User: One proline of this glutaredoxin, from Gammaproteobacteria, sits between a cysteine and a phenylalanine at the start of a helix. How does a minibinder fit around it?

The target sequence: MKQYELFYFPSCPFCQFVLNELPAIDKQVSLKNIMDNFDYRNELMAGGGKTQVPCLKIINDDKTQWLYESQDIVDFLKAE

The starting binder: GSGSSSSDEEIREFLLEKLEQVLDKTGEKSPRAERVREKLRRGVSKEVIREFVDVMIEIMRDKLPPKVYPKFVKSMRELLRKLLG

Co-folded model of the target and the binder:
């Protein structure tokens, strides 16, 4: 069972693009605001390799995948 | 002691990082954006924060879908209010 976590920042324009699409996407996406919790920013750097947002963390049983770029994130979530 | 300079440094780094991401992603070469980037390299003040917000709104005007741009502008203005007190 896949889990989706979006690392984001509200005033990031590319994050707003993803957030605008989420209501039409029939998936539960947990939101991790990197301004609210420094641990989220550290997690993003350690796992994804850079602090750039938006970034989607995809947890699939044994594997974690990190997907950057707002367009790619939206396309991925729509395709499931 | 004096925590205000530490807090300002975190704000400065954050704003600079976000401006640089936008400039990199959009390829924008605006002299106004370059001036704000240079000001953020040196420090942060209420004036610089206002300039940052203004230039971000300006750059993204024709770079976001029409239904997304107003939400971005609102979020930038909320950031501005929080940072200015």
């Amino acid at each position: 069972m896949k889990q989706y976590e979006l690392f984001y920042f509200p005033s990031c324009p590319f994050c707003q693009f993803v957030l605008n699409e989420l209501p039409a996407i029939d998936k539960q996406v947990s939101l991790k605001n990197i301004m609210d919790n420094f641990d989220y920013r550290n997690e993003l750097m350690a796992g994804g390799g850079k602090t750039q947002v938006p970034c989607l963390k995809i947890i699939n049983d044994d594997k974690t995948q990190w997907l950057y770029e707002s367009q790619d994130i939206v396309d991925f979530l729509k395709a499931e | 002691g004096s925590g205000s300079s530490s807090s300002d440094e975190e704000i400065r780094e954050f704003l600079l990082e976000k401006l640089e991401q936008v400039l990199d992603k959009t390829g924008e070469k605006s002299p106004r954006a370059e001036r704000v980037r240079e000001k953020l390299r040196r420090g942060v003040s209420k004036e610089v924060i206002r300039e940052f917000v203004d230039v971000m709104i300006e750059i993204m005007r024709d770079k976001l879908p029409p239904k997304v741009y107003p939400k971005f502008v609102k979020s930038m203005r909320e950031l501005l209010r929080k940072l200015l007190g």

Advisor: That is target Pro13, and the binder meets it and its surroundings with its first, third and fourth helices and a loop. All structures and binding changes here are computed, reflecting how a prediction model rates each variant's interface, and none is measured. Each variant is compared with the incumbent, the best design so far.

User: What does lysine 18 to methionine do, in the binder's first helix?

Advisor: Predicted affinity rises, making this variant the incumbent. Both side chains lie against target Phe9, but methionine brings no charge, which probably suits an aromatic neighbour.

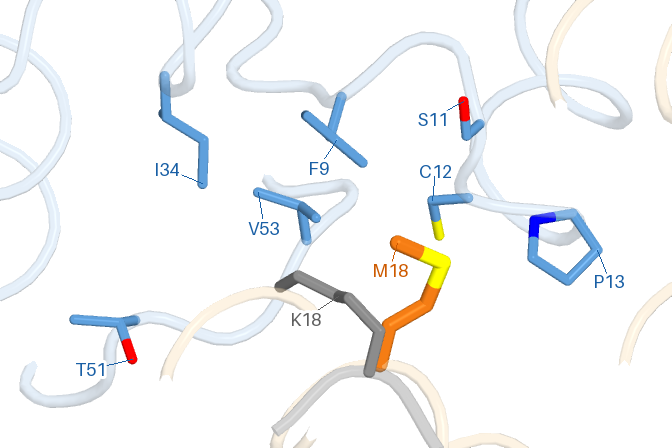
Lysine 18 to methionine near target Phe9, Cys12 and Pro13, with the old side chain gray, the new one orange and target residues blue. The close-ups each come from a single predicted structure, whose polar contacts are dashed; the discussion ignores those that don't recur across predictions.

User: And serine 75 to alanine, in the fourth helix?

Advisor: This is expected to be a stronger binder, and it is kept. Serine hydrogen-bonds to target Ser11 and the backbone of Pro10, whereas alanine simply rests against both. A small, helix-favoring side chain may be worth more than those bonds.

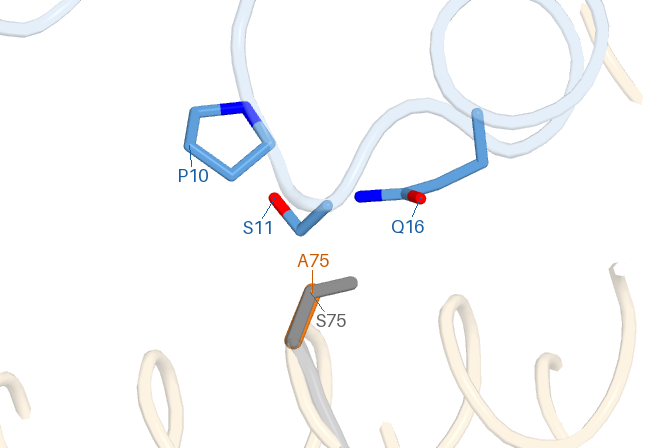
Serine 75 to alanine, with target Pro10, Ser11 and Gln16.

User: What about leucine 64 to arginine, in the loop?

Advisor: Predicted binding is much weaker. Leucine touches target Pro13, while the arginine variant cannot be placed reliably on the target. A long, charged side chain probably suits that nonpolar ring poorly.

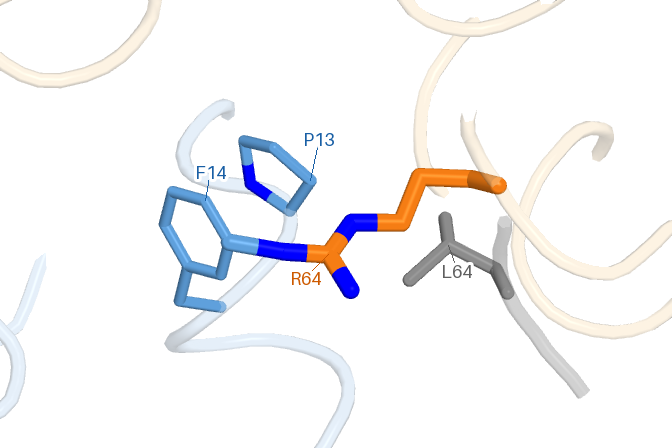
Leucine 64 to arginine, with target Pro13 and Phe14.

User: Methionine 60 to tyrosine, in the third helix?

Advisor: Predicted affinity falls sharply. Methionine also lies against target Pro13, and tyrosine leaves the binding arrangement uncertain. Its rigid ring may not fit where a flexible chain does.

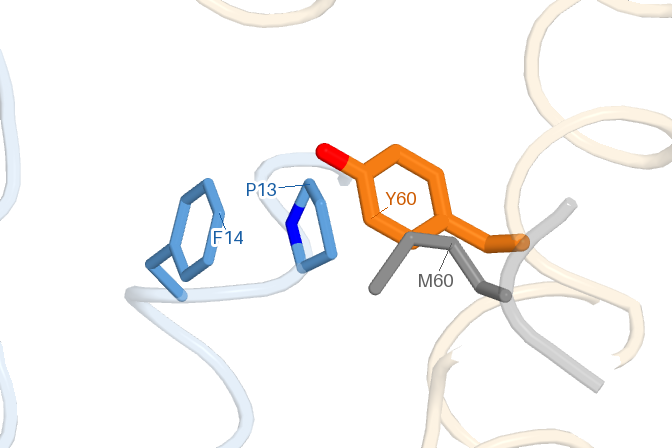
Methionine 60 to tyrosine, with target Pro13 and Phe14.

User: How does lysine 25 to leucine fare, in the first helix?

Advisor: The variant is expected to be a weaker binder. Lysine both leans on target Phe14 and forms a salt bridge with Glu69. Leucine keeps only the Phe14 contact, so the missing charge pair is the likely cost.

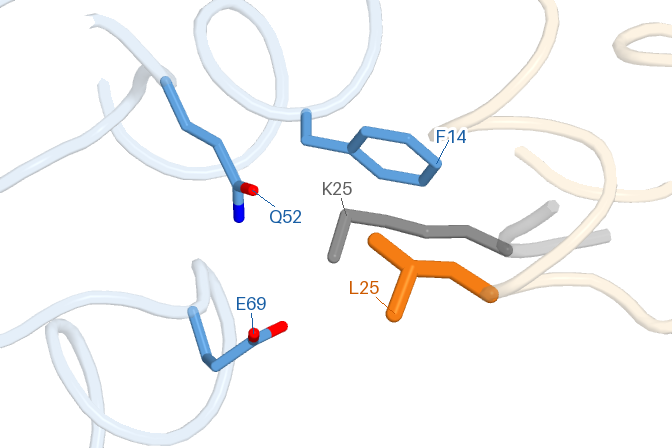
Lysine 25 to leucine, with target Phe14, Gln52 and Glu69.

User: And proline 65 to aspartate, in the loop?

Advisor: Predicted binding is weaker. Proline sits against target Phe17, while aspartate makes no lasting contact. Losing a nonpolar surface, and perhaps some loop rigidity, could explain it.

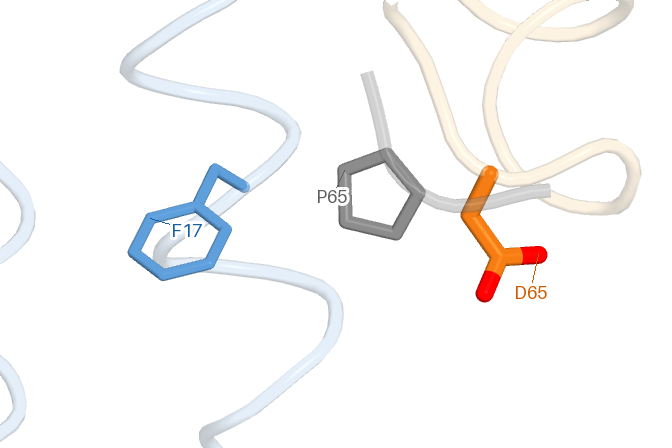
Proline 65 to aspartate, with target Phe17.

User: What happens with phenylalanine 72 to threonine, in the fourth helix?

Advisor: Predicted affinity falls steeply. Phenylalanine spans target Ser11 and Pro13, but threonine reaches only Pro13, which binder Met56 now also touches. The short, polar replacement probably leaves the space underfilled.

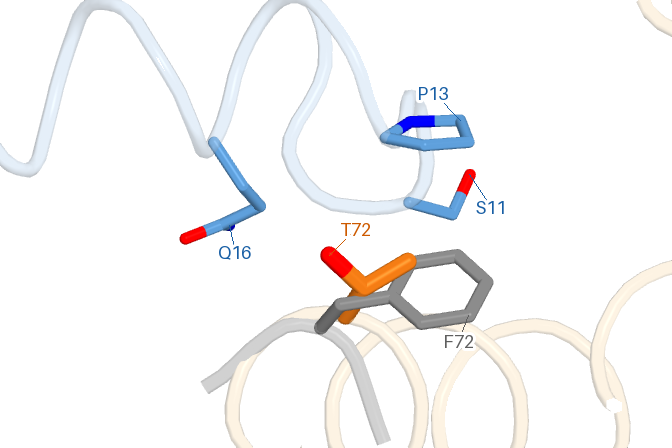
Phenylalanine 72 to threonine, with target Ser11, Pro13 and Gln16.

User: And phenylalanine 72 to methionine?

Advisor: Predicted binding is about the same, so phenylalanine stays. Methionine likewise keeps only target Pro13, with binder Met56 joining it, while binder Leu79 shifts from target Ser11 to Phe9. Since both replacements lose Ser11, nonpolar bulk seems to be what separates them.

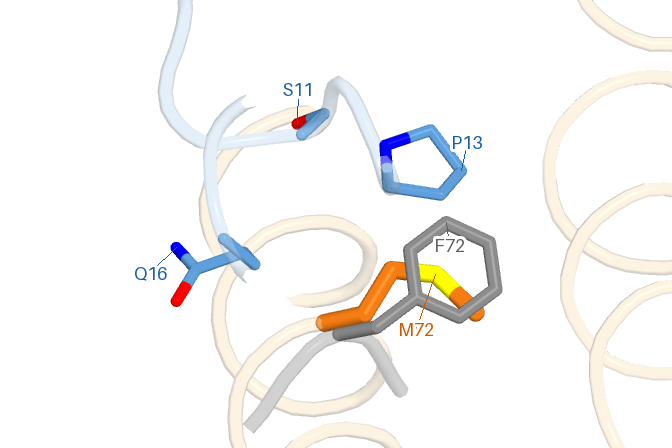
Phenylalanine 72 to methionine, with target Ser11, Pro13 and Gln16.

User: Valine 68 to leucine, in the same helix?

Advisor: This is expected to be a far weaker binder. Valine nestles against target Gln16 and Asn20, and leucine trades Gln16 for Phe17. Binder Phe72 also loses target Ser11, and binder Ala75 loses Pro10, suggesting that the larger side chain displaces the helix.

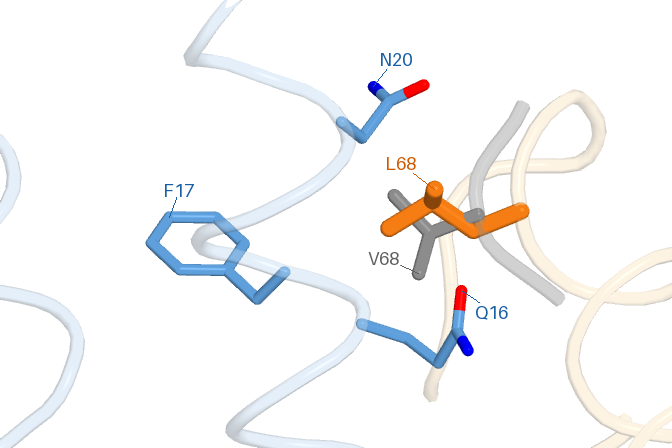
Valine 68 to leucine, with target Gln16, Phe17 and Asn20.

User: What about valine 22 to methionine, in the first helix?

Advisor: Predicted affinity falls. Valine fits against target Pro13 and Phe14, whereas methionine only grazes Phe14. A compact, branched shape appears to suit this spot.

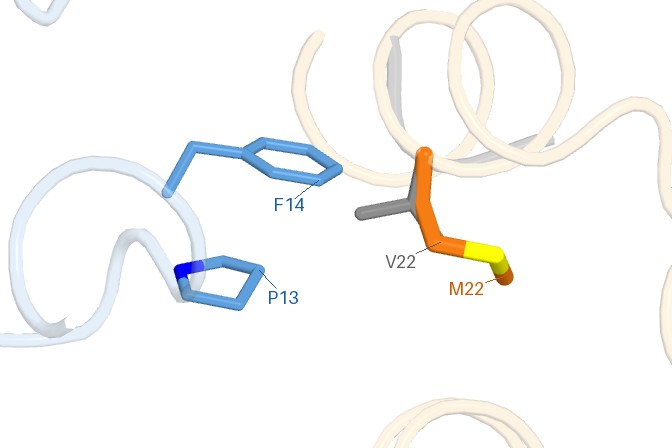
Valine 22 to methionine, with target Pro13 and Phe14.

User: And glutamate 10 to isoleucine, earlier in that helix?

Advisor: Predicted binding is stronger, and the variant becomes the incumbent. Both residues contact target Phe38, but isoleucine offers the ring hydrocarbon in place of a negative charge, plausibly a better match.

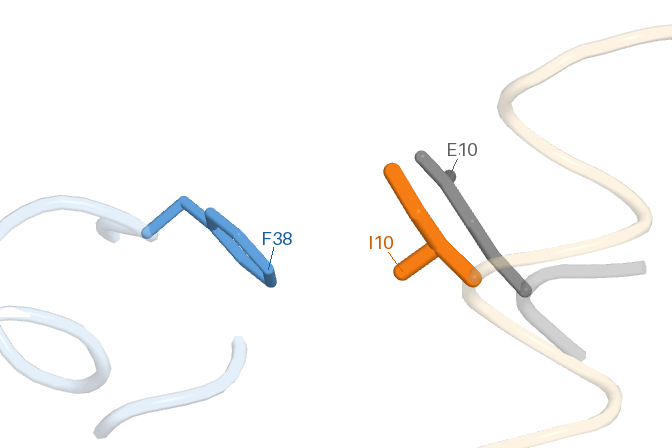
Glutamate 10 to isoleucine, with target Phe38.

User: Leucine 83 to phenylalanine, in the fourth helix?

Advisor: Predicted affinity falls. Neither residue touches the target consistently, though binder Leu79 loses its contact with target Ser11. The effect may be indirect, through the binder's own packing.

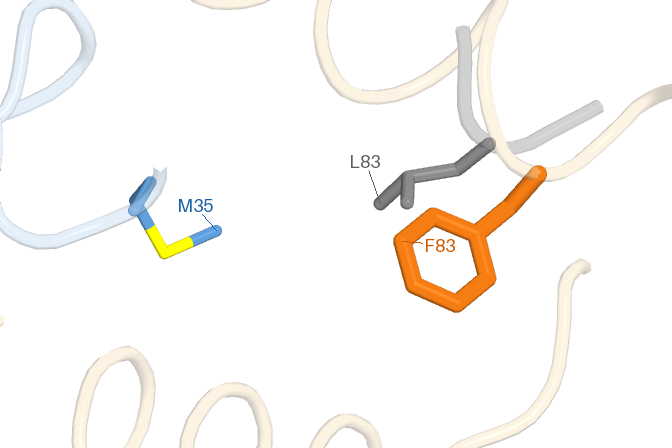
Leucine 83 to phenylalanine, with target Met35.

User: What does lysine 25 to leucine do now that Ile10 is in place?

Advisor: Predicted binding is much weaker. Again the contact with target Phe14 survives and the salt bridge to Glu69 disappears. The contacts don't explain why the penalty is larger here.

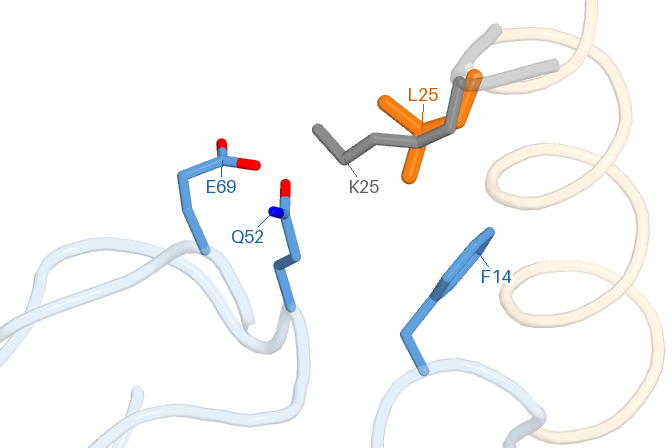
Lysine 25 to leucine, with target Phe14, Gln52 and Glu69.

User: And methionine 18 to tyrosine?

Advisor: The variant is expected to be a weaker binder. Tyrosine keeps target Phe9, adds Cys12 and Pro13, and hydrogen-bonds to the Ser11 backbone, while binder Lys25 gains target Gln52. However, binder Phe14 loses target Ile34, and binder Gln21 loses target Phe14. The ring may win its contacts by unsettling its neighbours.

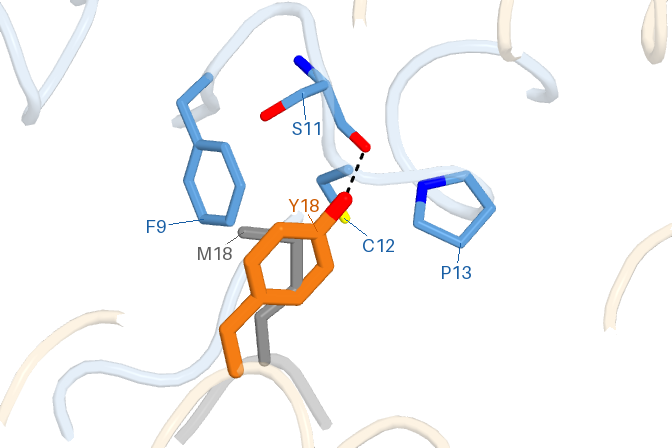
Methionine 18 to tyrosine, with target Phe9, Ser11, Cys12 and Pro13.

User: What about the binder's phenylalanine 14 to isoleucine, in the first helix?

Advisor: Predicted affinity rises, and this replacement is carried forward. Phenylalanine touches target Ile34 and Met35, whereas isoleucine meets Phe9, Met35 and Arg41. Binder Ile10 also gains target Arg41, and binder Ile11 gains Phe38, so the smaller side chain may let the helix settle closer.

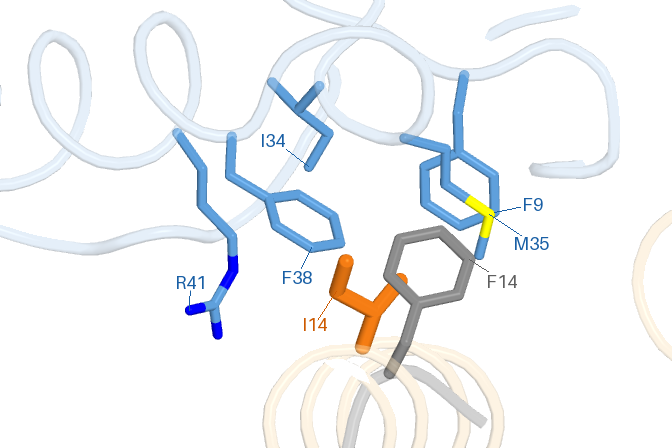
Phenylalanine 14 to isoleucine, with target Phe9, Ile34, Met35, Phe38 and Arg41.

User: Methionine 60 to lysine?

Advisor: Predicted binding is far weaker. Lysine still touches target Pro13, but binder Glu17 loses its hydrogen bond to target Thr51, and binder Val68 leaves Gln16 and Asn20. Binder Ile14 and Glu17 pick up target Ile34 and Gln52 respectively. A charge beside the proline probably disturbs the wider fit.

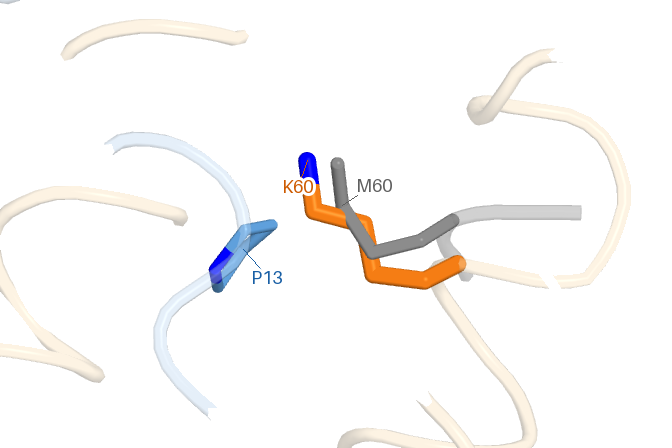
Methionine 60 to lysine, with target Pro13.

User: And serine 7 to glutamate, at the start of the first helix?

Advisor: Predicted affinity is essentially unchanged, so the incumbent stands. Glutamate lies against target Phe38, which serine only brushes, but binder Ile11 loses Phe38 and binder Leu79 loses target Met35. These changes may cancel.

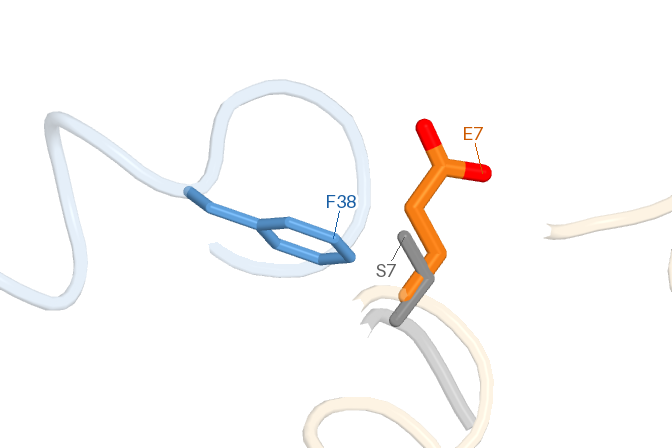
Serine 7 to glutamate, with target Phe38.

User: How does leucine 15 to arginine fare, in that helix?

Advisor: This is expected to be a weaker binder. Leucine skims target Met35, and arginine skims Met35 and Phe38. Binder Ile14 gains target Phe38, and binder Met18 gains Ile34 and Met35. However, binder Ile10 loses target Phe38 and Arg41, and binder Glu13 loses its salt bridge to Arg41. The helix seems to shift unfavorably.

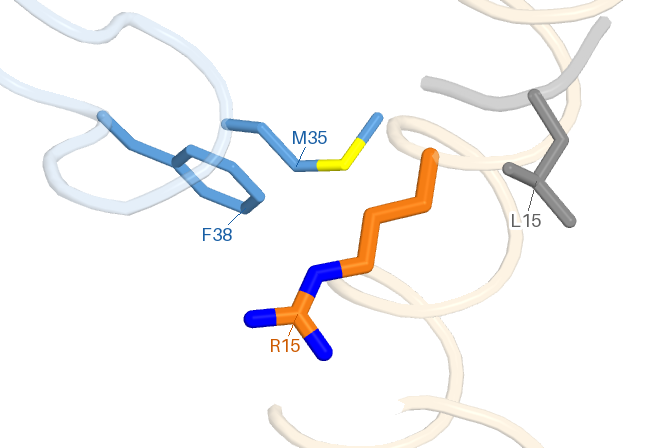
Leucine 15 to arginine, with target Met35 and Phe38 and the old binder laid onto the new pose.

User: And lysine 67 to leucine, in the loop?

Advisor: Predicted binding stays about level, and lysine remains. Either residue makes only glancing contact with target Asn20, which may explain the indifference.

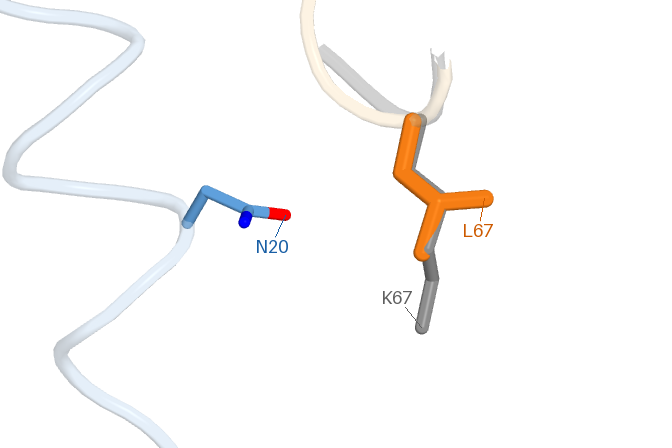
Lysine 67 to leucine, with target Asn20.

User: Which design comes out best overall?

Advisor: The incumbent carrying Ile10, Ile14, Met18 and Ala75. It is expected to be a much stronger binder than the starting design, and its interface is predicted with confidence.

Its sequence: GSGSSSSDEIIREILLEMLEQVLDKTGEKSPRAERVREKLRRGVSKEVIREFVDVMIEIMRDKLPPKVYPKFVKAMRELLRKLLG

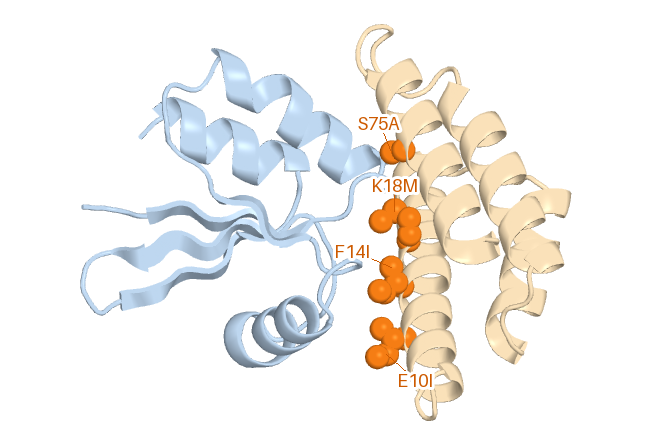
The final complex, with the target pale blue, the binder pale orange and side chains that differ from the start as orange spheres.

User: What does this target want from a binder?

Advisor: The predictions favor a close-fitting nonpolar surround for target Pro13: compact Val22, flexible Met60, Leu64, and a bulky phenylalanine or methionine at binder position 72. Along the first helix, they favor isoleucine at 10 and 14 and methionine at 18, together covering target Phe9, Met35, Phe38 and Arg41. The fourth helix does best with small residues, Val68 against target Gln16 and Asn20, and Ala75 against Pro10 and Ser11. In the loop, proline is preferred to aspartate at 65.

Polar contacts complete the modelled interface. Binder Lys25 pairs with target Glu69, and removing that charge lowers predicted affinity in both designs tested. Binder Glu13 and Lys82 pair with target Arg41 and Asp36, while binder Glu17 and Gln21 hydrogen-bond to the target's Thr51–Val53 loop, though these positions are untested.

The predictions argue against positive charge at binder positions 15, 18, 60 and 64, aromatic rings at 14, 18, 60 and 83, longer side chains at 22 and 68, and a small polar residue at 72.